Engineer: The target is a eukaryotic metal-dependent protein hydrolase.

Target sequence: MTVPAPTIGTHNGTFHCDEALACHMLRVLPRFSASRIVRTRDPATLSTLDVLVDVGAVYDPAALRFDHHQRTFSATLCPAPPRNRTKLSSAGLVYKHFGRDVITHVLRAAGDPAPADHHLDRLFDKDANFMAAVRLAGAEFDDCVLRVARSWLPARAIVAAAMDARAPHHPSGSILVMREWAPWKEHLFDLEREADQVGDVLYVVYKDMTGDTWRLQCVPVEGAAFESRKKLPEPWRGLRDDQLSQLTGIPKCVFVHAAGFIGGNLEFDGAMEMARRAIEMP

Starting binder: RKMTREELKDHLDMAKFYYQDYVNEGYLPPAKDVDEAIFGFIILEMKPKFDFTEEELEELRNM

Computed backbone of the complex, before any changes:
Amino acid sequence: MTVPAPTIGTHNGTFHCDEALACHMLRVLPRFSASRIVRTRDPATLSTLDVLVDVGAVYDPAALRFDHHQRTFSATLCPAPPRNRTKLSSAGLVYKHFGRDVITHVLRAAGDPAPADHHLDRLFDKDANFMAAVRLAGAEFDDCVLRVARSWLPARAIVAAAMDARAPHHPSGSILVMREWAPWKEHLFDLEREADQVGDVLYVVYKDMTGDTWRLQCVPVEGAAFESRKKLPEPWRGLRDDQLSQLTGIPKCVFVHAAGFIGGNLEFDGAMEMARRAIEMP
Amino acid sequence: RKMTREELKDHLDMAKFYYQDYVNEGYLPPAKDVDEAIFGFIILEMKPKFDFTEEELEELRNM
Repeated sequence: MTVPAPTIGTHNGTFHCDEALACHMLRVLPRFSASRIVRTRDPATLSTLDVLVDVGAVYDPAALRFDHHQRTFSATLCPAPPRNRTKLSSAGLVYKHFGRDVITHVLRAAGDPAPADHHLDRLFDKDANFMAAVRLAGAEFDDCVLRVARSWLPARAIVAAAMDARAPHHPSGSILVMREWAPWKEHLFDLEREADQVGDVLYVVYKDMTGDTWRLQCVPVEGAAFESRKKLPEPWRGLRDDQLSQLTGIPKCVFVHAAGFIGGNLEFDGAMEMARRAIEMP
Repeated sequence: RKMTREELKDHLDMAKFYYQDYVNEGYLPPAKDVDEAIFGFIILEMKPKFDFTEEELEELRNM
């Protein structure tokens, strides 16, 4: 006995990237992977179909109806900017309701491990995956999901190990050393919260991916990317090279940005000395 | 009130860093036209915080 293939209804006009991406995302899911696409505007036919995309003038997720053309439509993906200026397309509506499941199955189809639920939430929320869902063809969307997941998910363990190793760097625990760079901000905030240590880390020392310098970066205030928990010392800001090294007494300084959120030294030991000194300065 | 050219250069360096940082963290997709993407980052992310004038934005675009 064969179960009838699920049906996805869409309009019978010119097929656009929006509907194509929406259908692609649905067909990533096991329930709809063998789905039959029915192109019609006939209301009687539409009422019999399992999912409607970009047709039918109804947004009702419980009934799997995802049209955005009606005049009262105002749904957006999430409260954070810049999402609040553009109403969701049909692809955006499918991502809003199925995006977590789609990400899970893209990873599974690529042979990657399933993420924990809270990591999945973070992958779903990332602007790269959302922008791909809004703008890109299905293959580019899947590739973006894979790139982000393959860099971000493993980074938690790297950041956790670095957090555990803080004590030797300074008694305050305020210096995090990332010997191999990884995306660290969200994981840092999560790990601090989990350990009841919110605000403990002030500076991250890591090797610059594009050069042979060591960076000393201020940890931002969570939710305020351009605000540092503690900036680098005011006397250092805007200085570079020999002038900075002479002022600090630390060899091989490269720079401290005028806004004080980042600096650099040619060597690890120099960057660490800058960080230790910065903790003790105002 | 009006930023000097050196202050604008500092903000451009900041924009270049944060754009790449956002891409690396997964907040933004990589772009083919990086200079245009950095200017877009200035408009969308930095302008609300730093209140650049239209003349300052034009100068940032042309640096």

Analyst: All structures and binding effects here are computed, not measured.

Engineer: What does D10T+F41W do to the binder?

Analyst: D10, in helix 1, makes a backbone hydrogen bond to target H257 and touches A258, while F41, in helix 2, meets target F226. The variant ranks lower, so the starting design remains our template. No reliable pose emerges, and neither mutation can be blamed alone.

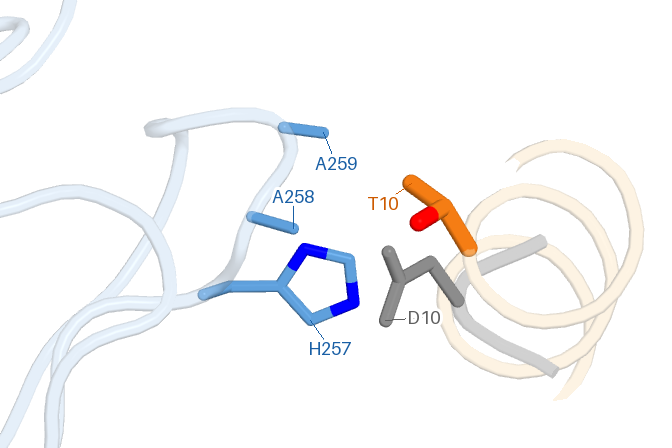
D10T beside target H257, A258 and A259, with the old side chain gray, the new one orange and the target blue. Here and below, any dashes link polar atoms that lie close in one sampled model; some don't hold up in repeat predictions, and the text doesn't count them.

Engineer: And F17E+Y18I+A37Q?

Analyst: In helix 1, F17 lies against target Q217, F261 and I262, and Y18 against target F226 and F261. A37, in helix 2, has no steady contact. This scores far below the template and cannot be placed confidently. A charge facing hydrophobic side chains may be costly.

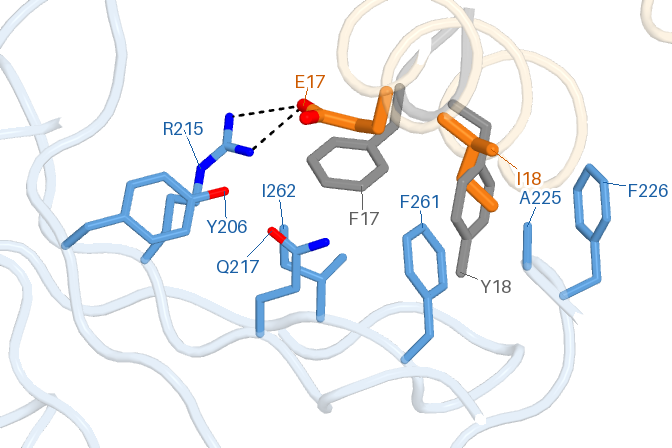
F17E and Y18I near target Q217, F226, F261 and I262.

Engineer: What about D10S+Y22I+E25R?

Analyst: D10 meets target H257 and A258, and Y22 grazes target A225. E25, late in helix 1, touches target P183, forms a salt bridge with K185, and has backbone-mediated hydrogen bonds with K126 and W184. The predicted loss is large. The pose is uncertain, but arginine could repel target K185.

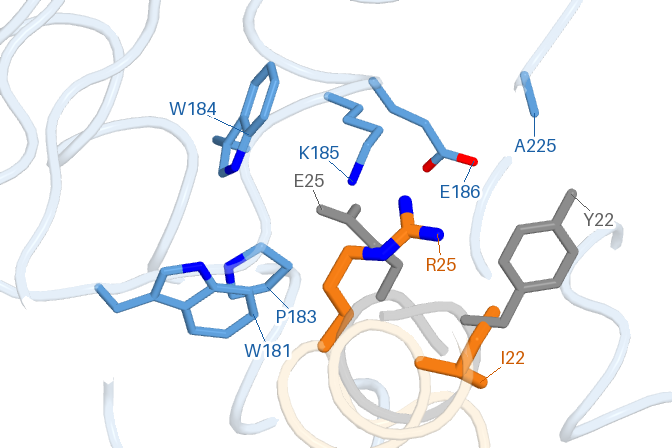
E25R and Y22I laid onto the template's pose, near target W184, K185 and A225.

Engineer: How does M14T+F41Y fare?

Analyst: M14, in helix 1, rests on target F261, and F41 on target F226. The pair is computed to be strongly unfavorable, with no dependable pose. Both replacements add hydroxyls, which may suit these aromatic partners poorly.

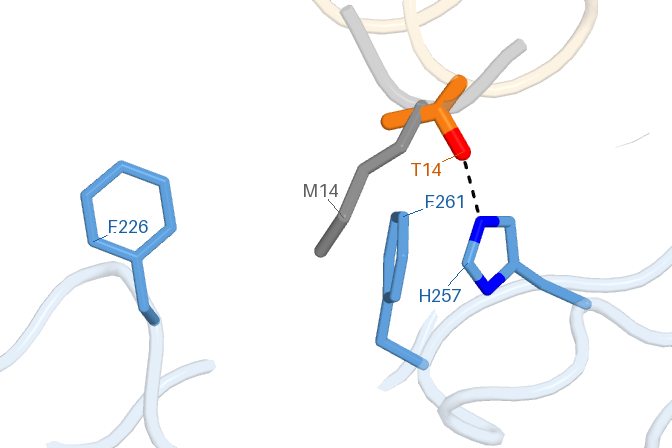
M14T with target F226, H257 and F261.

Engineer: And H11K+M14L+E25Q?

Analyst: H11, in helix 1, has no stable partner, M14 touches target F261, and E25 engages the target around W184 and K185. The variant ranks lower. Its placement is unresolved, so contacts cannot identify the cause.

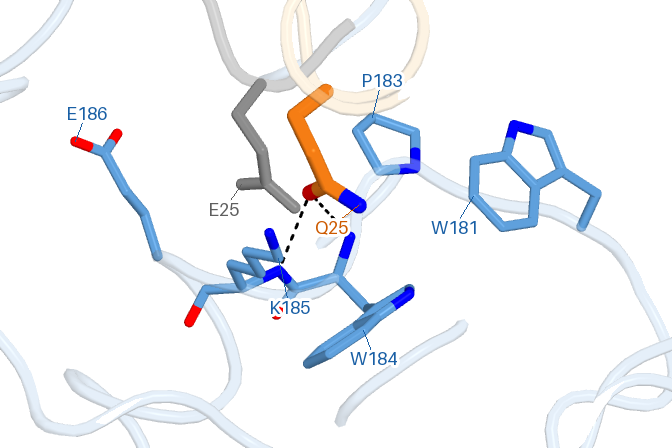
E25Q beside target P183, W184 and K185.

Engineer: What happens with D10H+E25W+K49D?

Analyst: D10 bonds to target H257, and E25 to target K185. K49, in helix 2, touches target F226 and forms a salt bridge with E227. Binding is predicted to weaken greatly, and no clear pose results. Aspartate might repel target E227, and tryptophan may be too bulky for E25's polar niche.

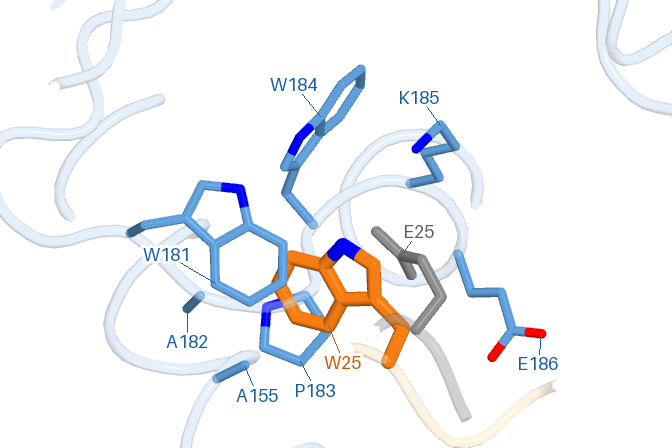
E25W laid onto the template's pose, near target W181, P183, W184 and K185.

Engineer: How about Y18R+D21L+L28W?

Analyst: Y18 contacts target F226 and F261, D21 in helix 1 pairs with target K185, and loop residue L28 has no consistent contact. This ranks far lower, without a trustworthy pose. Putting charge against aromatic rings while removing a salt bridge could explain it.

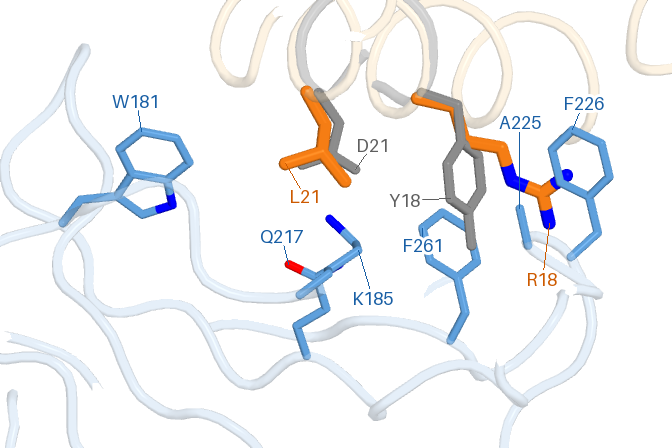
Y18R and D21L laid onto the template's pose, near target K185, F226 and F261.

Engineer: And D10L+Y18I+F41V?

Analyst: D10 sits by target H257 and A258, while Y18 and F41 both touch target F226. The variant scores far below the template. Its geometry is uncertain, though shorter, branched side chains at 18 and 41 may leave that ring poorly covered.

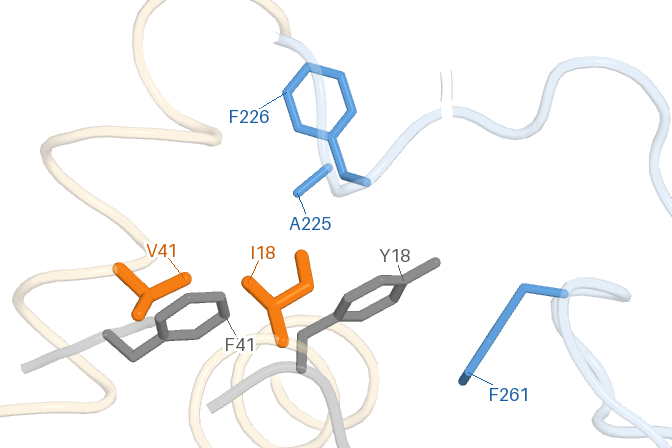
Y18I and F41V with target A225, F226 and F261.

Engineer: What does P30H do?

Analyst: P30, in the binder's loop, only brushes target R147. The mutation is computed to be unfavorable. Histidine makes the same glancing contact, so the interface doesn't explain it; proline may help shape the loop.

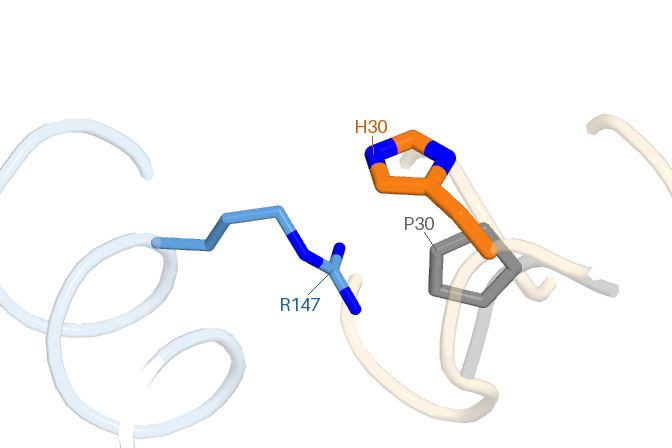
P30H beside target R147.

Engineer: And Y22W?

Analyst: Y22, in helix 1, just reaches target A225. The variant ranks higher and becomes the template. Tryptophan also just reaches that alanine, leaving the predicted gain unexplained by its contacts.

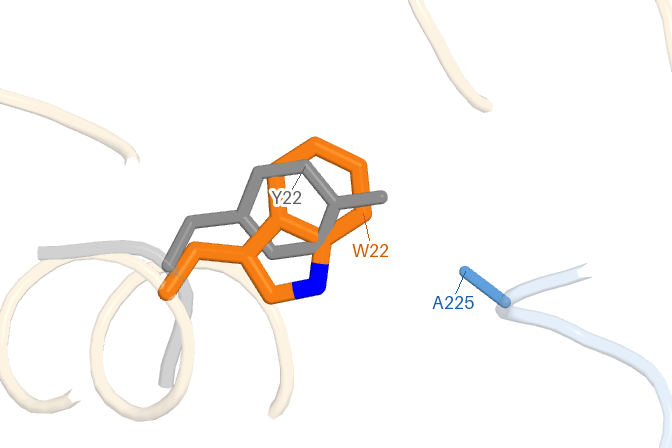
Y22W beside target A225.

Engineer: What about L28A+P29D?

Analyst: In this template's loop, L28 makes a backbone hydrogen bond to target R147, and P29 leans on target F130. The result is a large predicted loss, with no reliable pose. Nonpolar contact, loop shape or both may suffer.

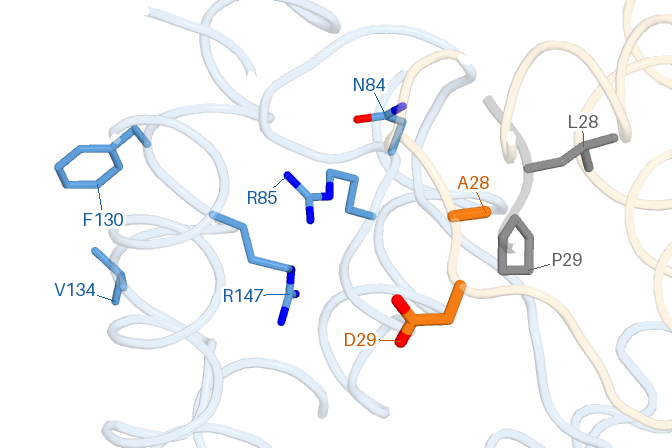
L28A and P29D near target F130, V134 and R147.

Engineer: How does D10N+Y18M compare?

Analyst: D10 still meets target H257 and A258, and Y18 target F226 and F261. It ranks about the same, so the template stays. N10 keeps the same contacts, while M18 touches target A225 and F226 but not F261. Apparently neither the charge at 10 nor the ring at 18 is essential.

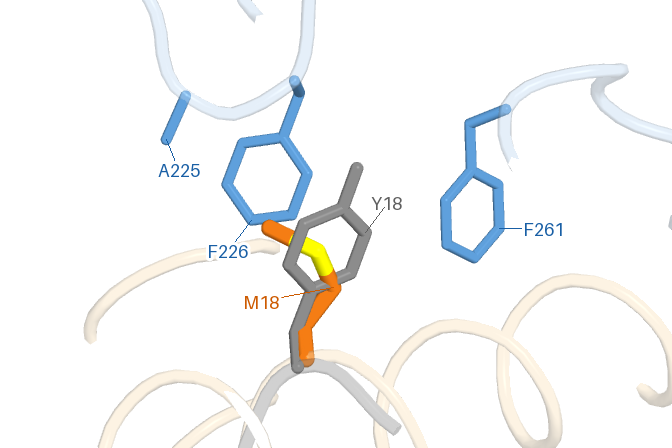
Y18M with target A225, F226 and F261.

Engineer: And E25V+E45K?

Analyst: E25 bonds to target K126, W184 and K185, and E45, in helix 2, lies against target F226. This is predicted to weaken binding sharply, and the pose is unsettled. Valine's side chain cannot hydrogen-bond, although the charge reversal at 45 could also matter.

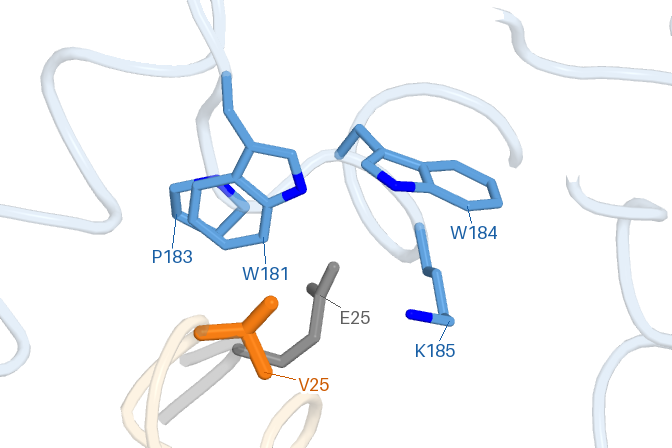
E25V laid onto the template's pose, near target P183, W184 and K185.

Engineer: What comes of D13E+F17L+Y18M?

Analyst: Along helix 1, D13 touches target H257; F17 meets target Q217, F261 and I262; and Y18 meets target F226 and F261. The variant scores above the template and replaces it.

E13 keeps its contact and adds a salt bridge to target R240, plausibly through its longer reach. L17 retains only target F261, and M18 spans target A225, F226 and F261. Elsewhere, binder M14 gains contact with target H257 and binder D21 hydrogen-bonds to target Q217, while binder Y27 loses its packing against target E186. The smaller leucine may let the helix settle differently, but no single mutation can take the credit.

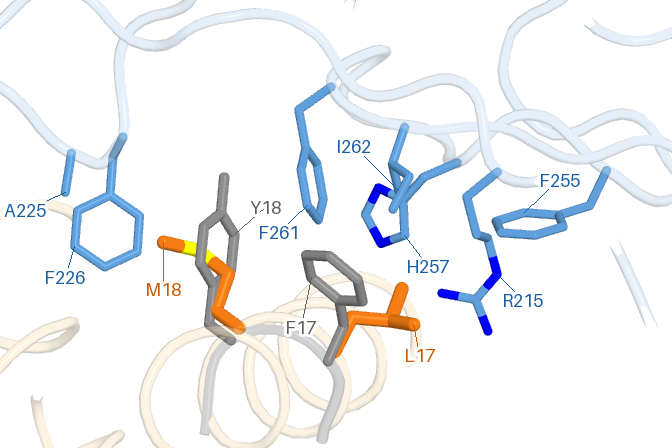
F17L and Y18M near target A225, F226, F255, F261 and I262.

Engineer: And P29E?

Analyst: P29 rests against target F130. The variant ranks far lower. Glutamate trades that contact for a salt bridge with target R147, suggesting that proline's packing or rigidity is worth more than this charge pair.

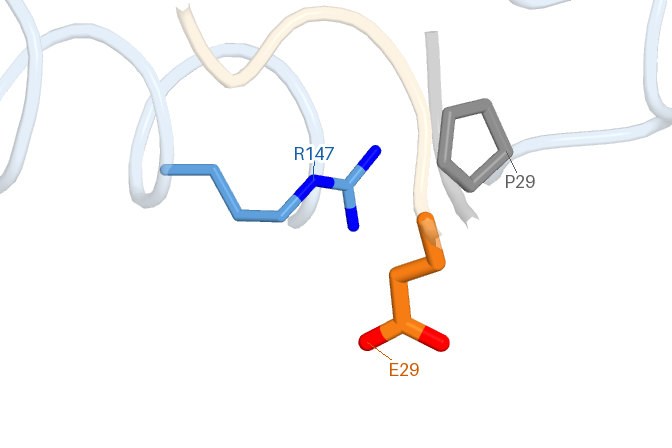
P29E beside target R147, with the old binder laid onto the new pose.

Engineer: What about E25Q+Y27E?

Analyst: E25 touches target P183, bonds to the W184 backbone and forms a salt bridge with K185. Loop residue Y27 skims target K126, K185 and E186. This is a predicted gain, and both mutations carry forward.

Q25 hydrogen-bonds to the backbones of target W184 and K185 and still lies against K185, while E27 only grazes target N129, F130 and K185. An amide can both donate and accept hydrogen bonds, which may suit that backbone. However, E25Q also appears in the lower-ranking H11K+M14L+E25Q, so its own effect is uncertain.

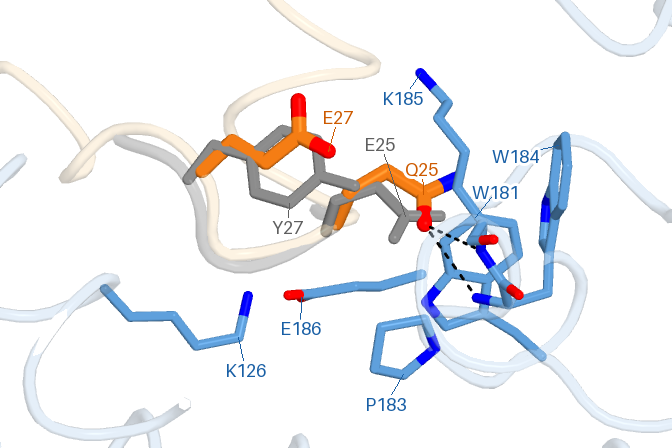
E25Q and Y27E near target K126, W184, K185 and E186.

Engineer: Which design ranks highest overall?

Analyst: The one carrying D13E+F17L+Y18M+Y22W+E25Q+Y27E. It scores far above the start, and its interface is predicted with confidence.

Final binder: RKMTREELKDHLEMAKLMYQDWVNQGELPPAKDVDEAIFGFIILEMKPKFDFTEEELEELRNM

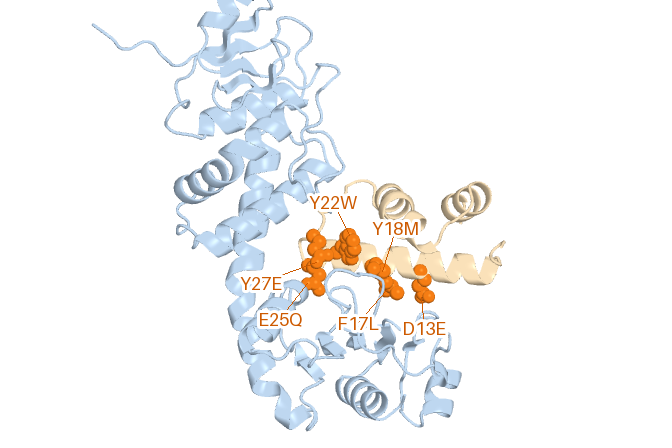
The final complex, with the target pale blue, the binder pale orange and side chains that differ from the start as orange spheres.

Engineer: What does this target want from a binder?

Analyst: The predictions favor nonpolar cover for target F226 and F261. Binder M14, L17 and M18 supply it from helix 1, while F41, E45, M46, K49 and F50 gather around target F226 from helix 2. Leucine at 17 and methionine at 18 can stand in for aromatic rings.

Around that patch, they favor binder E13 paired with target R240, D21 with target K185 and Q217, and K49 with target E227. Position 25 suits glutamine or glutamate, able to bond to the target backbone at W184, and position 10 accepts aspartate or asparagine beside target H257. They also prefer tryptophan at 22 and prolines at 29 and 30, with P29 against target F130 and V134.

The predictions argue against acidic residues at 29. More tentatively, since these mutations come in combinations, they disfavor charges at 17 or 18, short branched side chains facing the two target phenylalanines, charge reversals at 45 or 49, and arginine, tryptophan or valine at 25.